Designing a minibinder against a Sporosarcina DUF5085 protein

The surface that the binder covers on this target, a DUF5085 domain-containing protein from Sporosarcina, is made of beta strands and their adjoining loops. It mixes aliphatic and aromatic side chains with charges of both signs. The binder has 72 residues, with two helices joined by a loop.

Target sequence: MEIDIRSLQFDNCLRYETRQKKEDWLIPFNKLEDFIVSQDIYKDGPIFFSVNSNQEDDYTYYLPINAPVQLPEETEFSFQDSFKLEKALFLRQAVGVMDVNVAVQKLKDYAEFNEIELEDTYFFVVHELYNDYIIDLFCPILEAGGKE

Starting binder sequence: MSRRERIIERLEEIYEALRELAIELIDYADELGRESGGTYRWNNRPIYEAIQRIAEIMAEVKNIIAELEAMQ

Predicted complex (target, then binder):
């Protein structure tokens, strides 16, 4: 379980933005899954979410689906046709309930020691294995000269 | 150790083996999507579906264990 550099890519994502407590991180999973059942849409990958380290209550959830979708205007979801992180620090949390602060701190310490500049947003790819979660943490590396 | 206890113990071993296999499949999907430079892709539906099916079996194993424990 070493820190590594990886990219992350998904196609056709449902997107849901919410403000919530850290303890409620699983609640939007049910909301997204219920929605796709209602729309006859199928999951095509694991649910993942992002948190901005400067606005810790702001969560964005992504659910990869099988095809593009047209959404009613009144829905709280949006559609994103592609998602990609070109270059990110990667760390897998393979044990227990989410120890998010420790994992994030490990990435920050690694980046500082190796003089790597990170973006402020952390992505958590969640693999549900019944009563257990394997969480892949990604933090995009900030490329030099670009703050767009 | 009673027969019931031995069966529960074996089911727990099966549960852990399934968990290990699911982790291997996650890593394999990562390997298949990875180019030189560490690309991670999750658009491989058959492997994703296999992982989900294993997780469902893990849940059923735990349900069976709970039922056996309740028979006391």
């Amino acid at each position: 379980m070493e820190i590594d550099i990886r990219s992350l890519q998904f196609d056709n994502c449902l997107r849901y933005e919410t403000r919530q407590k850290k303890e409620d991180w699983l609640i939007p999973f049910n909301k997204l899954e219920d929605f796709i059942v209602s729309q006859d849409i199928y999951k095509d990958g694991p649910i993942f979410f992002s948190v901005n380290s400067n606005q810790e209550d702001d969560y964005t959830y992504y659910l990869p689906i099988n095809a593009p979708v047209q959404l009613p205007e009144e829905t709280e979801f949006s559609f994103q046709d592609s998602f990609k992180l070109e270059k990110a620090l990667f760390l897998r949390q393979a044990v227990g309930v989410m120890d998010v602060n420790v994992a994030v701190q490990k990435l920050k310490d690694y980046a500082e020691f190796n003089e790597i500049e990170l973006e402020d947003t952390y992505f958590f790819v969640v693999h549900e294995l019944y009563n257990d979660y394997i969480i892949d943490l990604f933090c995009p590396i900030l490329e030099a000269g670009g703050k767009e | 150790m009673s027969r019931r206890e031995r069966i529960i113990e074996r089911l727990e071993e099966i549960y852990e083996a399934l968990r290990e296999l699911a982790i291997e499949l996650i890593d394999y999907a990562d390997e298949l999507g990875r180019e030189s430079g560490g690309t991670y892709r999750w658009n491989n539906r058959p492997i994703y579906e296999a992982i989900q099916r294993i997780a469902e079996i893990m849940a059923e194993v735990k349900n069976i264990i709970a039922e056996l424990e309740a028979m006391q």

All structures and outcomes here are computed rather than measured, so any effect on binding is a model's judgment of a predicted interface. Each step makes one or more replacements in the working design, the best binder up to that point.

1. What happens when the starting binder takes aspartate 30 to arginine in the first helix, glycine 38 to arginine in the loop and tyrosine 48 to alanine in the second helix? The variant ranks worse and is dropped. It adds positive charge and removes an aromatic ring, but neither it nor the starting design can be placed reliably on the target, so contacts cannot explain the result.

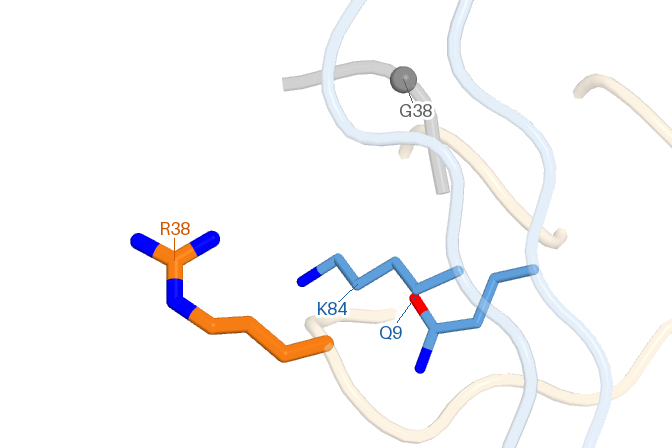
Binder glycine 38 to arginine is shown near target Gln9 and Lys84, with the old residue in gray, the new one in orange and the target's residues in blue. These views use one predicted model apiece and draw its polar contacts as dashes; the discussion ignores those that don't recur across predictions.

2. How does the design fare with arginine 34 to alanine in the first helix and alanine 55 to methionine in the second? It ranks worse, and the starting design stays. One helix loses a long charged side chain and the other gains a long nonpolar one. With the binder's placement still uncertain, neither can be singled out as the cause.

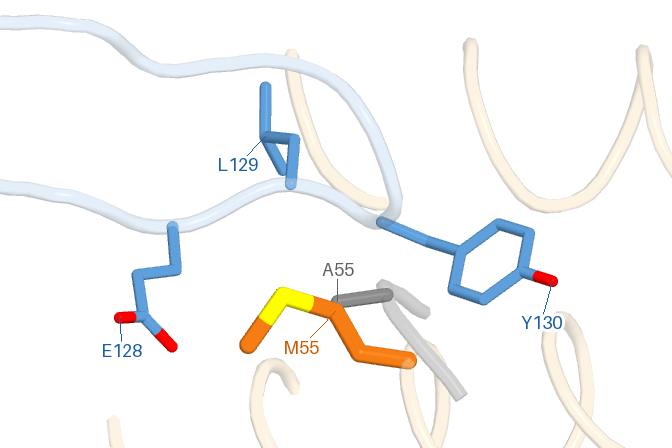
Binder alanine 55 to methionine appears beside target Glu128, Leu129 and Tyr130.

3. What comes of arginine 19 to tyrosine and isoleucine 26 to threonine, both in the first helix? This pair also ranks worse and is discarded. It removes a positive charge and makes a hydrophobic position smaller and more polar, though there is no dependable complex to show which matters.

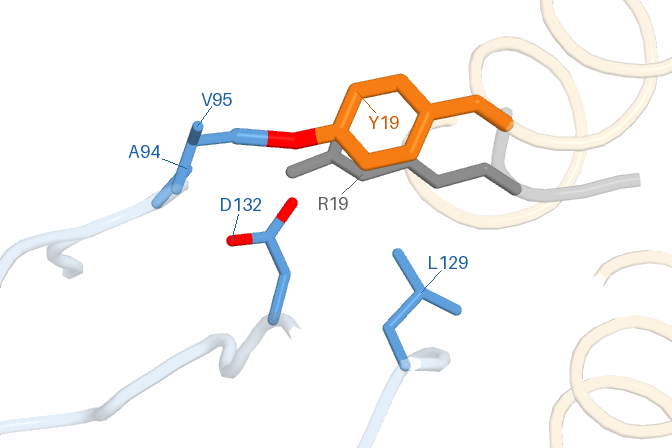
Binder arginine 19 to tyrosine is drawn with target Val95, Leu129 and Asp132.

4. What is the effect of tyrosine 48 to phenylalanine and lysine 62 to glutamate, both in the second helix? The variant ranks better and becomes the working design. The binder now has a credible placement, with its Phe48 against the target loop at Lys43, Gly45 and Pro46, and its Glu62 against target Tyr130. A ring without a hydroxyl may sit more easily on a glycine and proline surface, but the charge reversal at position 62 could also contribute.

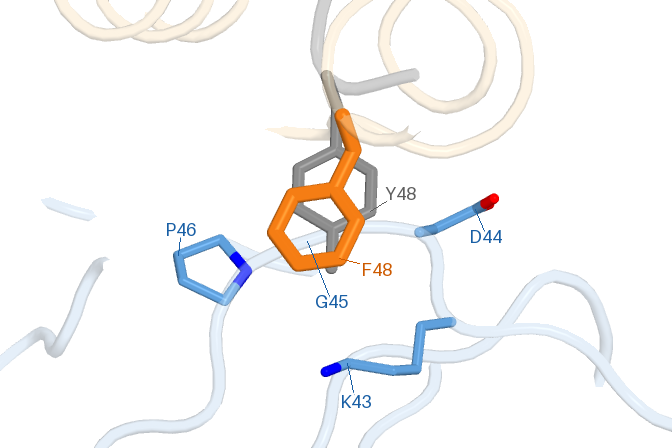
Binder tyrosine 48 to phenylalanine is seen with target Lys43, Asp44, Gly45 and Pro46.

5. Where do arginine 34 to tryptophan in the first helix and glycine 38 to serine in the loop leave the design? It ranks about the same, and neither is kept. Binder Arg34 lies near the similarly charged target Arg6, whereas Trp34 rests on target Leu8, Phe10, Pro46 and His127. Binder Ser38 loses the glycine's faint contact with target Gln9. The whole binder shifts, bringing its Ile26 onto target Ile134. Its Asp30 trades a salt bridge with target Arg6 for one with Arg92, but also nears the target's negative Asp136, so gains and costs may cancel.

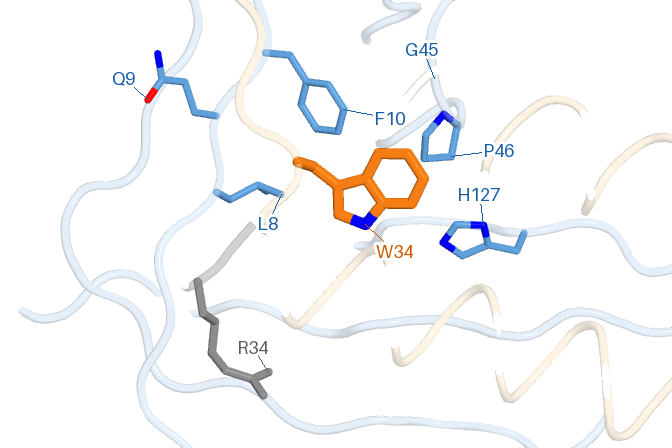
Binder arginine 34 to tryptophan is shown with target Leu8, Phe10, Pro46 and His127.

6. What follows from alanine 22 to methionine and isoleucine 26 to glutamine in the first helix, plus glycine 37 to asparagine in the loop? The result ranks far worse and is set aside. In the working design, Ala22 touches target Leu129, Ile26 touches target His127 and Gly37 has no lasting partner. The variant cannot be placed reliably. Crowding at 22, lost hydrophobic packing at 26 and a less flexible loop are all possible causes.

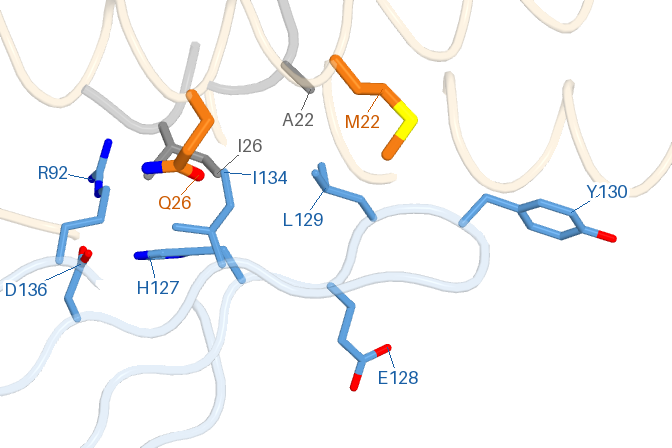
Binder isoleucine 26 to glutamine and alanine 22 to methionine appear with target Arg92, His127, Leu129 and Ile134.

7. How do isoleucine 26 to leucine in the first helix and alanine 59 to asparagine in the second perform? Together they rank worse, so the working design stands. Its Ile26 meets target His127 and its Ala59 meets target Tyr130, but the variant's position is uncertain. Leucine changes the branching and asparagine adds size and polarity, either of which might spoil a close fit.

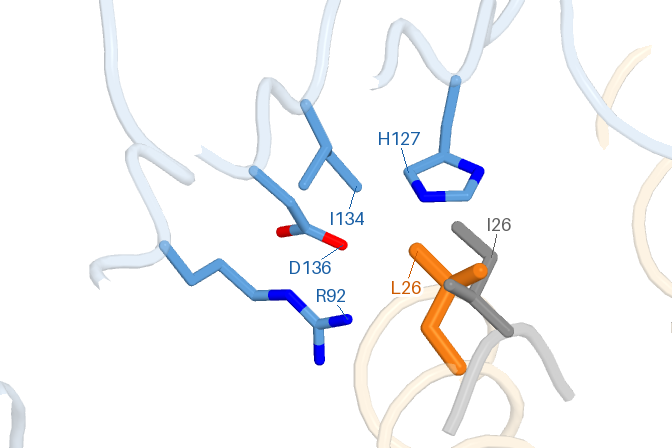
Binder isoleucine 26 to leucine is drawn among target Arg92, His127, Ile134 and Asp136.

8. What does alanine 59 to valine, in the second helix, do alone? It ranks worse and is not kept. Binder Ala59 lies against target Tyr130, and with valine the model no longer settles on a placement. Since valine is also nonpolar, the likely problem is its added bulk or its weaker preference for a helix.

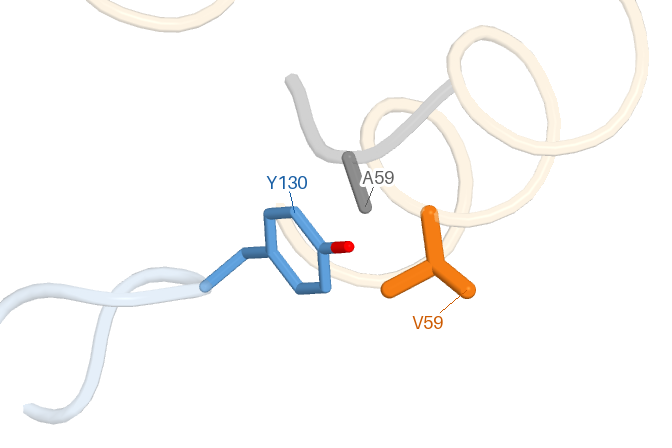
Binder alanine 59 to valine is shown next to target Tyr130.

9. What if alanine 59 to valine comes with arginine 19 to lysine in the first helix and arginine 41 to glutamate in the loop? This combination ranks far worse and is dropped. The working design has salt bridges from its Arg19 to target Asp132 and from its Arg41 to target Asp11, while the variant has no trustworthy placement. Binder Glu41 may repel target Asp11, adding to the cost of valine beside target Tyr130, but the lysine's share cannot be separated out.

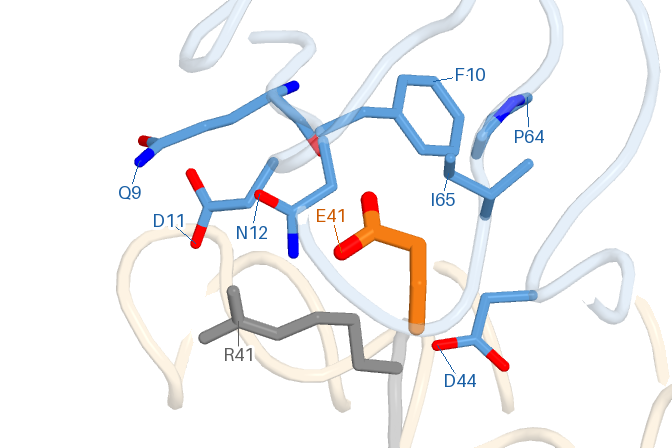
Binder arginine 41 to glutamate appears near target Gln9, Phe10, Asp11 and Asn12.

10. How does the design respond to aspartate 27 to asparagine in the first helix and alanine 55 to valine in the second? It ranks better, and both are carried forward. Binder Asn27 makes a hydrogen bond to target Arg92 in place of a salt bridge, and binder Val55 extends the alanine's contact with target Leu129 to Tyr130. Elsewhere, binder Ile23 takes over from Ala22 on target Leu129, binder Arg34 leans on target Arg6, and binder Tyr40 pairs its backbone with that of target Gln9. Fuller hydrophobic packing is a plausible reason, though neither replacement is tested alone.

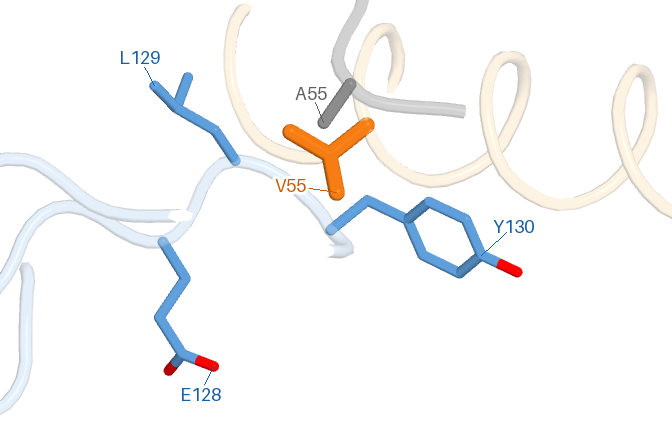
Binder alanine 55 to valine is seen beside target Glu128, Leu129 and Tyr130.

11. What results from arginine 45 to lysine, early in the second helix? The ranking is essentially unchanged, and arginine stays. Both side chains lie against target Asp44 and form a salt bridge with it, which suggests that either positive group serves.

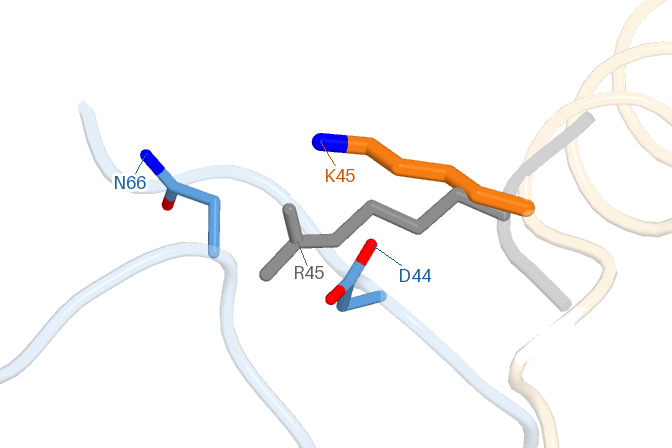
Binder arginine 45 to lysine is drawn with target Asp44 and Asn66.

12. What happens with arginine 19 to lysine and arginine 34 to lysine in the first helix, plus tryptophan 42 to tyrosine in the loop? The trio ranks better and enters the working design. Binder Lys19 keeps the salt bridge to target Asp132 and adds packing there, while binder Lys34 stays against target Arg6 but loses a salt bridge to target Asp4. Like the tryptophan, binder Tyr42 covers target Phe10, Pro46 and His127, but it gains a hydrogen bond to that histidine and loses the backbone pairing with target Gln9. Binder Tyr40 also gains hydrogen bonds to target Arg92 and Asp136 and contact with target Phe138. A better seated loop may account for the gain, though the credit belongs to the set.

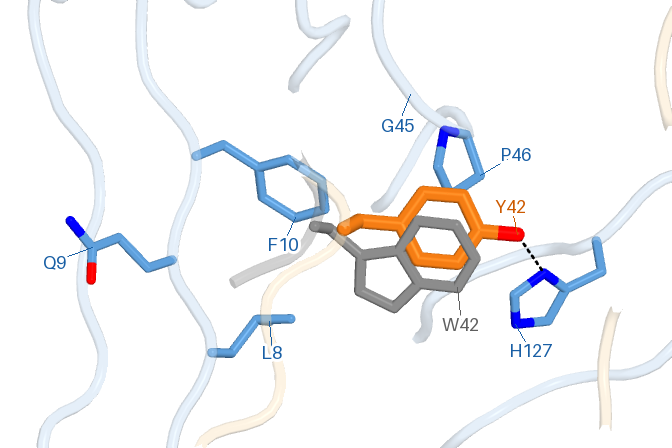
Binder tryptophan 42 to tyrosine is shown among target Leu8, Gln9, Phe10, Pro46 and His127.

13. What is the outcome of lysine 19 to arginine and aspartate 30 to glutamate in the first helix, with glycine 38 to asparagine in the loop? The variant ranks worse and is discarded. Binder Arg19 retains the salt bridge to target Asp132 without the lysine's packing. Binder Glu30 keeps the bridge to target Arg6 and adds one to target Arg92, and binder Asn38 makes a backbone hydrogen bond with target Ser7, which glycine only grazes. The contacts do not readily explain the decline, and added polar bonds evidently need not raise a design's rank.

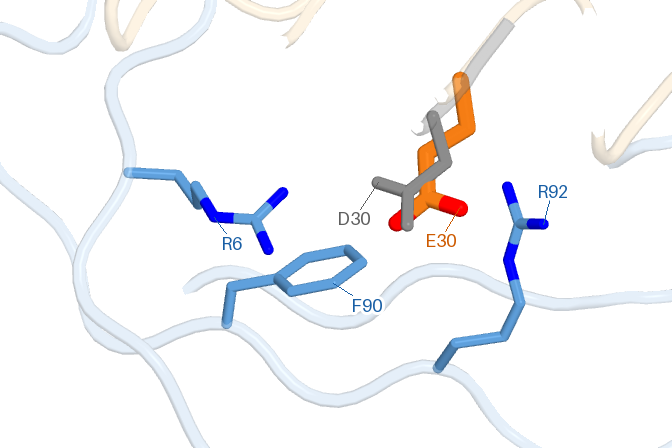
Binder aspartate 30 to glutamate appears with target Arg6, Phe90 and Arg92.

14. How does glutamate 62 to methionine, in the second helix, fare by itself? It ranks better and is kept. Both side chains rest on target Tyr130, so the partner stays while the chemistry changes. Flexible, nonpolar methionine probably suits the aromatic ring better than a carboxylate, which is costly to shield from water.

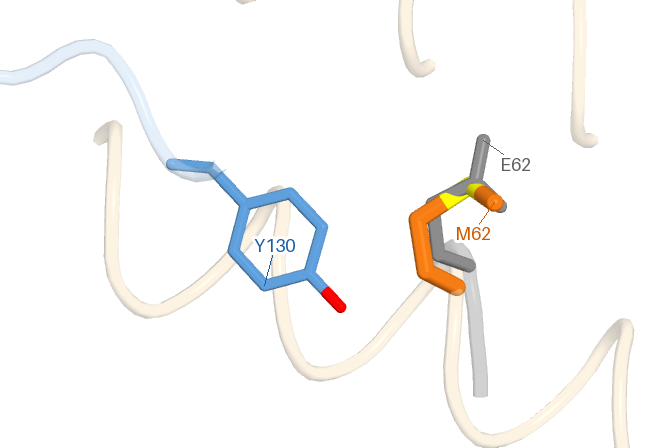
Binder glutamate 62 to methionine is seen next to target Tyr130.

15. What comes of lysine 34 to arginine in the first helix, serine 36 to asparagine in the loop and arginine 45 to lysine in the second helix? The variant ranks about level with the working design, which stays. Either residue at binder position 34 sits against the positive target Arg6, and neither at 36 has a steady partner. Binder Lys45 still touches target Asp44, here without the salt bridge. The largely similar contacts fit the similar rank.

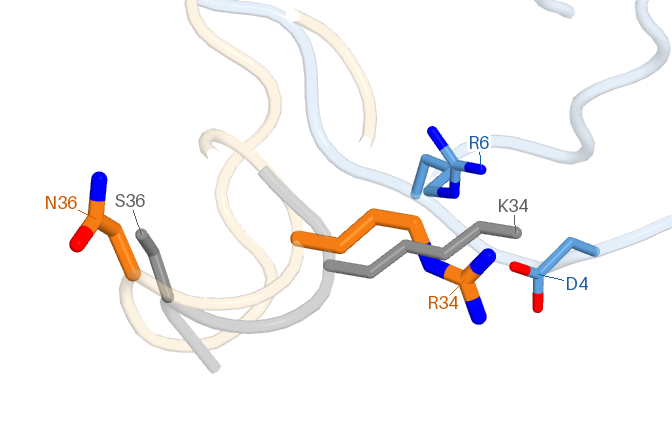
Binder lysine 34 to arginine and serine 36 to asparagine are drawn with target Asp4 and Arg6.

16. What do lysine 19 to arginine and isoleucine 26 to glycine in the first helix do alongside arginine 41 to histidine in the loop? They rank far worse and are dropped. In the working design, Lys19 pairs with target Asp132, Ile26 rests on target His127 and Leu129, and Arg41 just brushes target Gln9. The variant has no reliable placement. Glycine is the leading suspect, since it removes a packing side chain and tends to destabilize helices, but it is not tested alone.

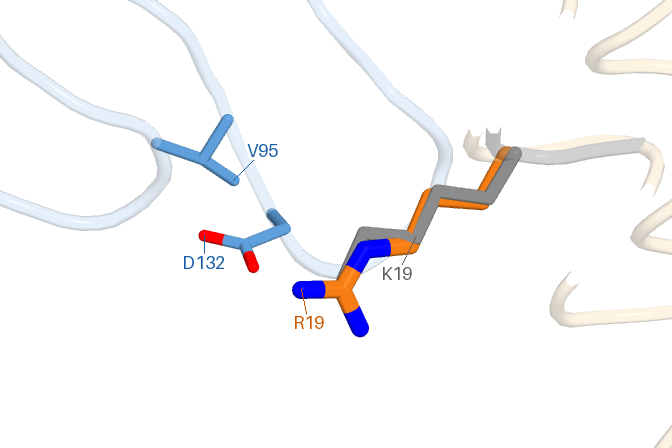
Binder lysine 19 to arginine is shown near target Val95 and Asp132.

17. What is the effect of isoleucine 23 to tyrosine in the first helix? This single replacement ranks far worse, so isoleucine remains. Binder Ile23 nestles among target Val95, Leu129 and Ile134, whereas tyrosine reaches only Ile134. Binder Lys19 also loses its packing against target Asp132. The large ring with its polar tip appears to fit this aliphatic patch poorly.

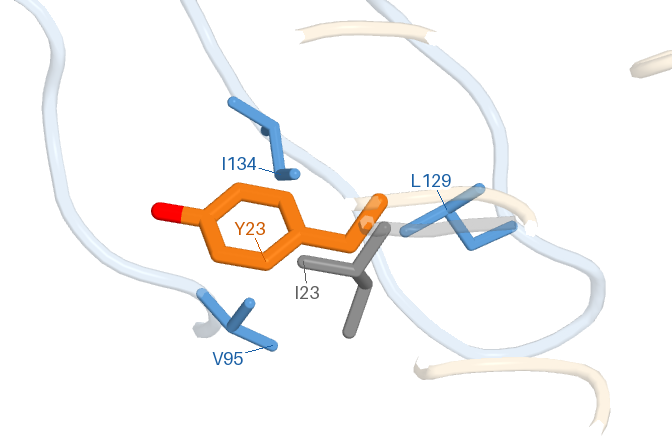
Binder isoleucine 23 to tyrosine appears with target Val95, Leu129 and Ile134.

18. How do lysine 34 to arginine in the first helix and arginine 45 to lysine in the second perform as a pair? They leave the rank about the same and are not adopted. Binder Arg34 regains a salt bridge to target Asp4 but remains against the like charge of target Arg6, and binder Lys45 preserves the packing and salt bridge with target Asp44. Lysine and arginine seem close to interchangeable at both sites.

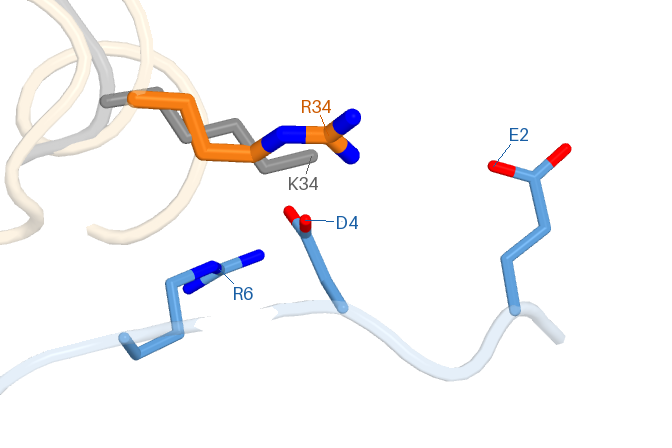
Binder lysine 34 to arginine is seen with target Glu2, Asp4 and Arg6.

19. What follows from tyrosine 15 to phenylalanine in the first helix, with arginine 45 to lysine and glutamate 49 to histidine in the second? The design ranks better, and all three are kept. Binder Phe15 stays on target Tyr130, and binder Lys45 maintains the salt bridge to target Asp44. Binder His49 touches and hydrogen bonds to that aspartate, whereas the glutamate has no steady contact. New hydrogen bonds also join binder Tyr40 to target Arg6 and the backbone of binder Ile26 to target Arg92, and binder Met58 reaches target Tyr130. Since the lysine alone is neutral in step 11, the gain probably comes from His49, Phe15 or both.

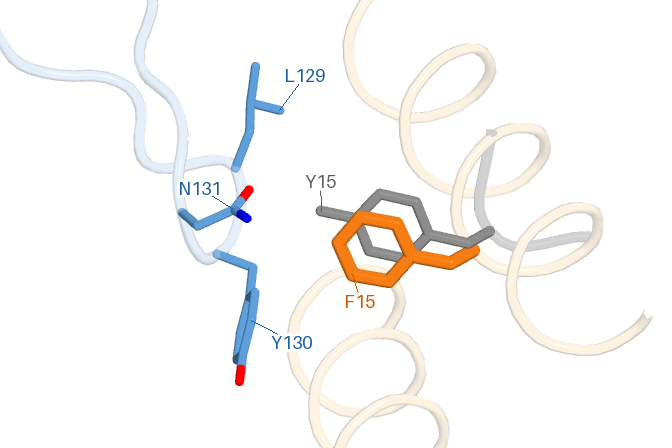
Binder tyrosine 15 to phenylalanine is drawn beside target Leu129, Tyr130 and Asn131.

The best design overall is the one from step 19, built through steps 4, 10, 12 and 14. It ranks far better than the start, and its interface is predicted with confidence.

Final binder sequence: MSRRERIIERLEEIFEALKELAIELINYADELGKESGGTYRYNNKPIFHAIQRIVEIMAEVMNIIAELEAMQ

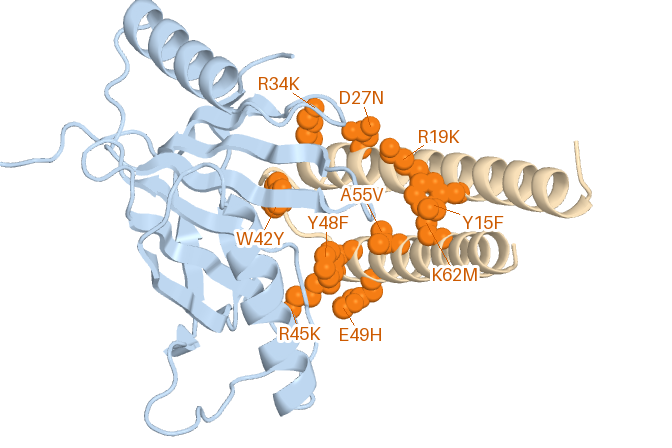
The whole final complex shows the target in pale blue and the binder in pale orange, with side chains that differ from the start as orange spheres.

The predictions favor a binder that surrounds target Leu129 and Tyr130 with nonpolar side chains of closely matched size. Binder Phe15, Val55, Met58, Ala59 and Met62 gather around target Tyr130, while binder Ile23 and Ile26 cover target Leu129 and Ile134, reaching Val95 and His127 respectively. Single replacements give the firmest evidence: methionine over glutamate at 62, alanine over valine at 59 and, by a large margin, isoleucine over tyrosine at 23.

Beyond this core, the favored design sets its Phe48 on the target loop from Lys43 to Pro46. Its Tyr42 offers a ring to the target's strands and hydrogen bonds to target His127 and Asp136. Complementary polar groups complete the interface: binder Lys19 with target Asp132, binder Asn27 with target Arg92, binder Asp30 and Tyr40 with target Arg6, and binder His49 and either lysine or arginine at 45 with target Asp44. Most of these preferences rest on grouped replacements or modelled contacts, so they are less certain.

The predictions argue against a bulky polar ring at binder position 23 and against enlarging position 59. Every variant that replaces binder Ile26, Asp30 or Arg41 also ranks worse, though always in company with other replacements. On this surface they favor preserving the snug hydrophobic fit, and an extra salt bridge is no assurance of stronger predicted binding.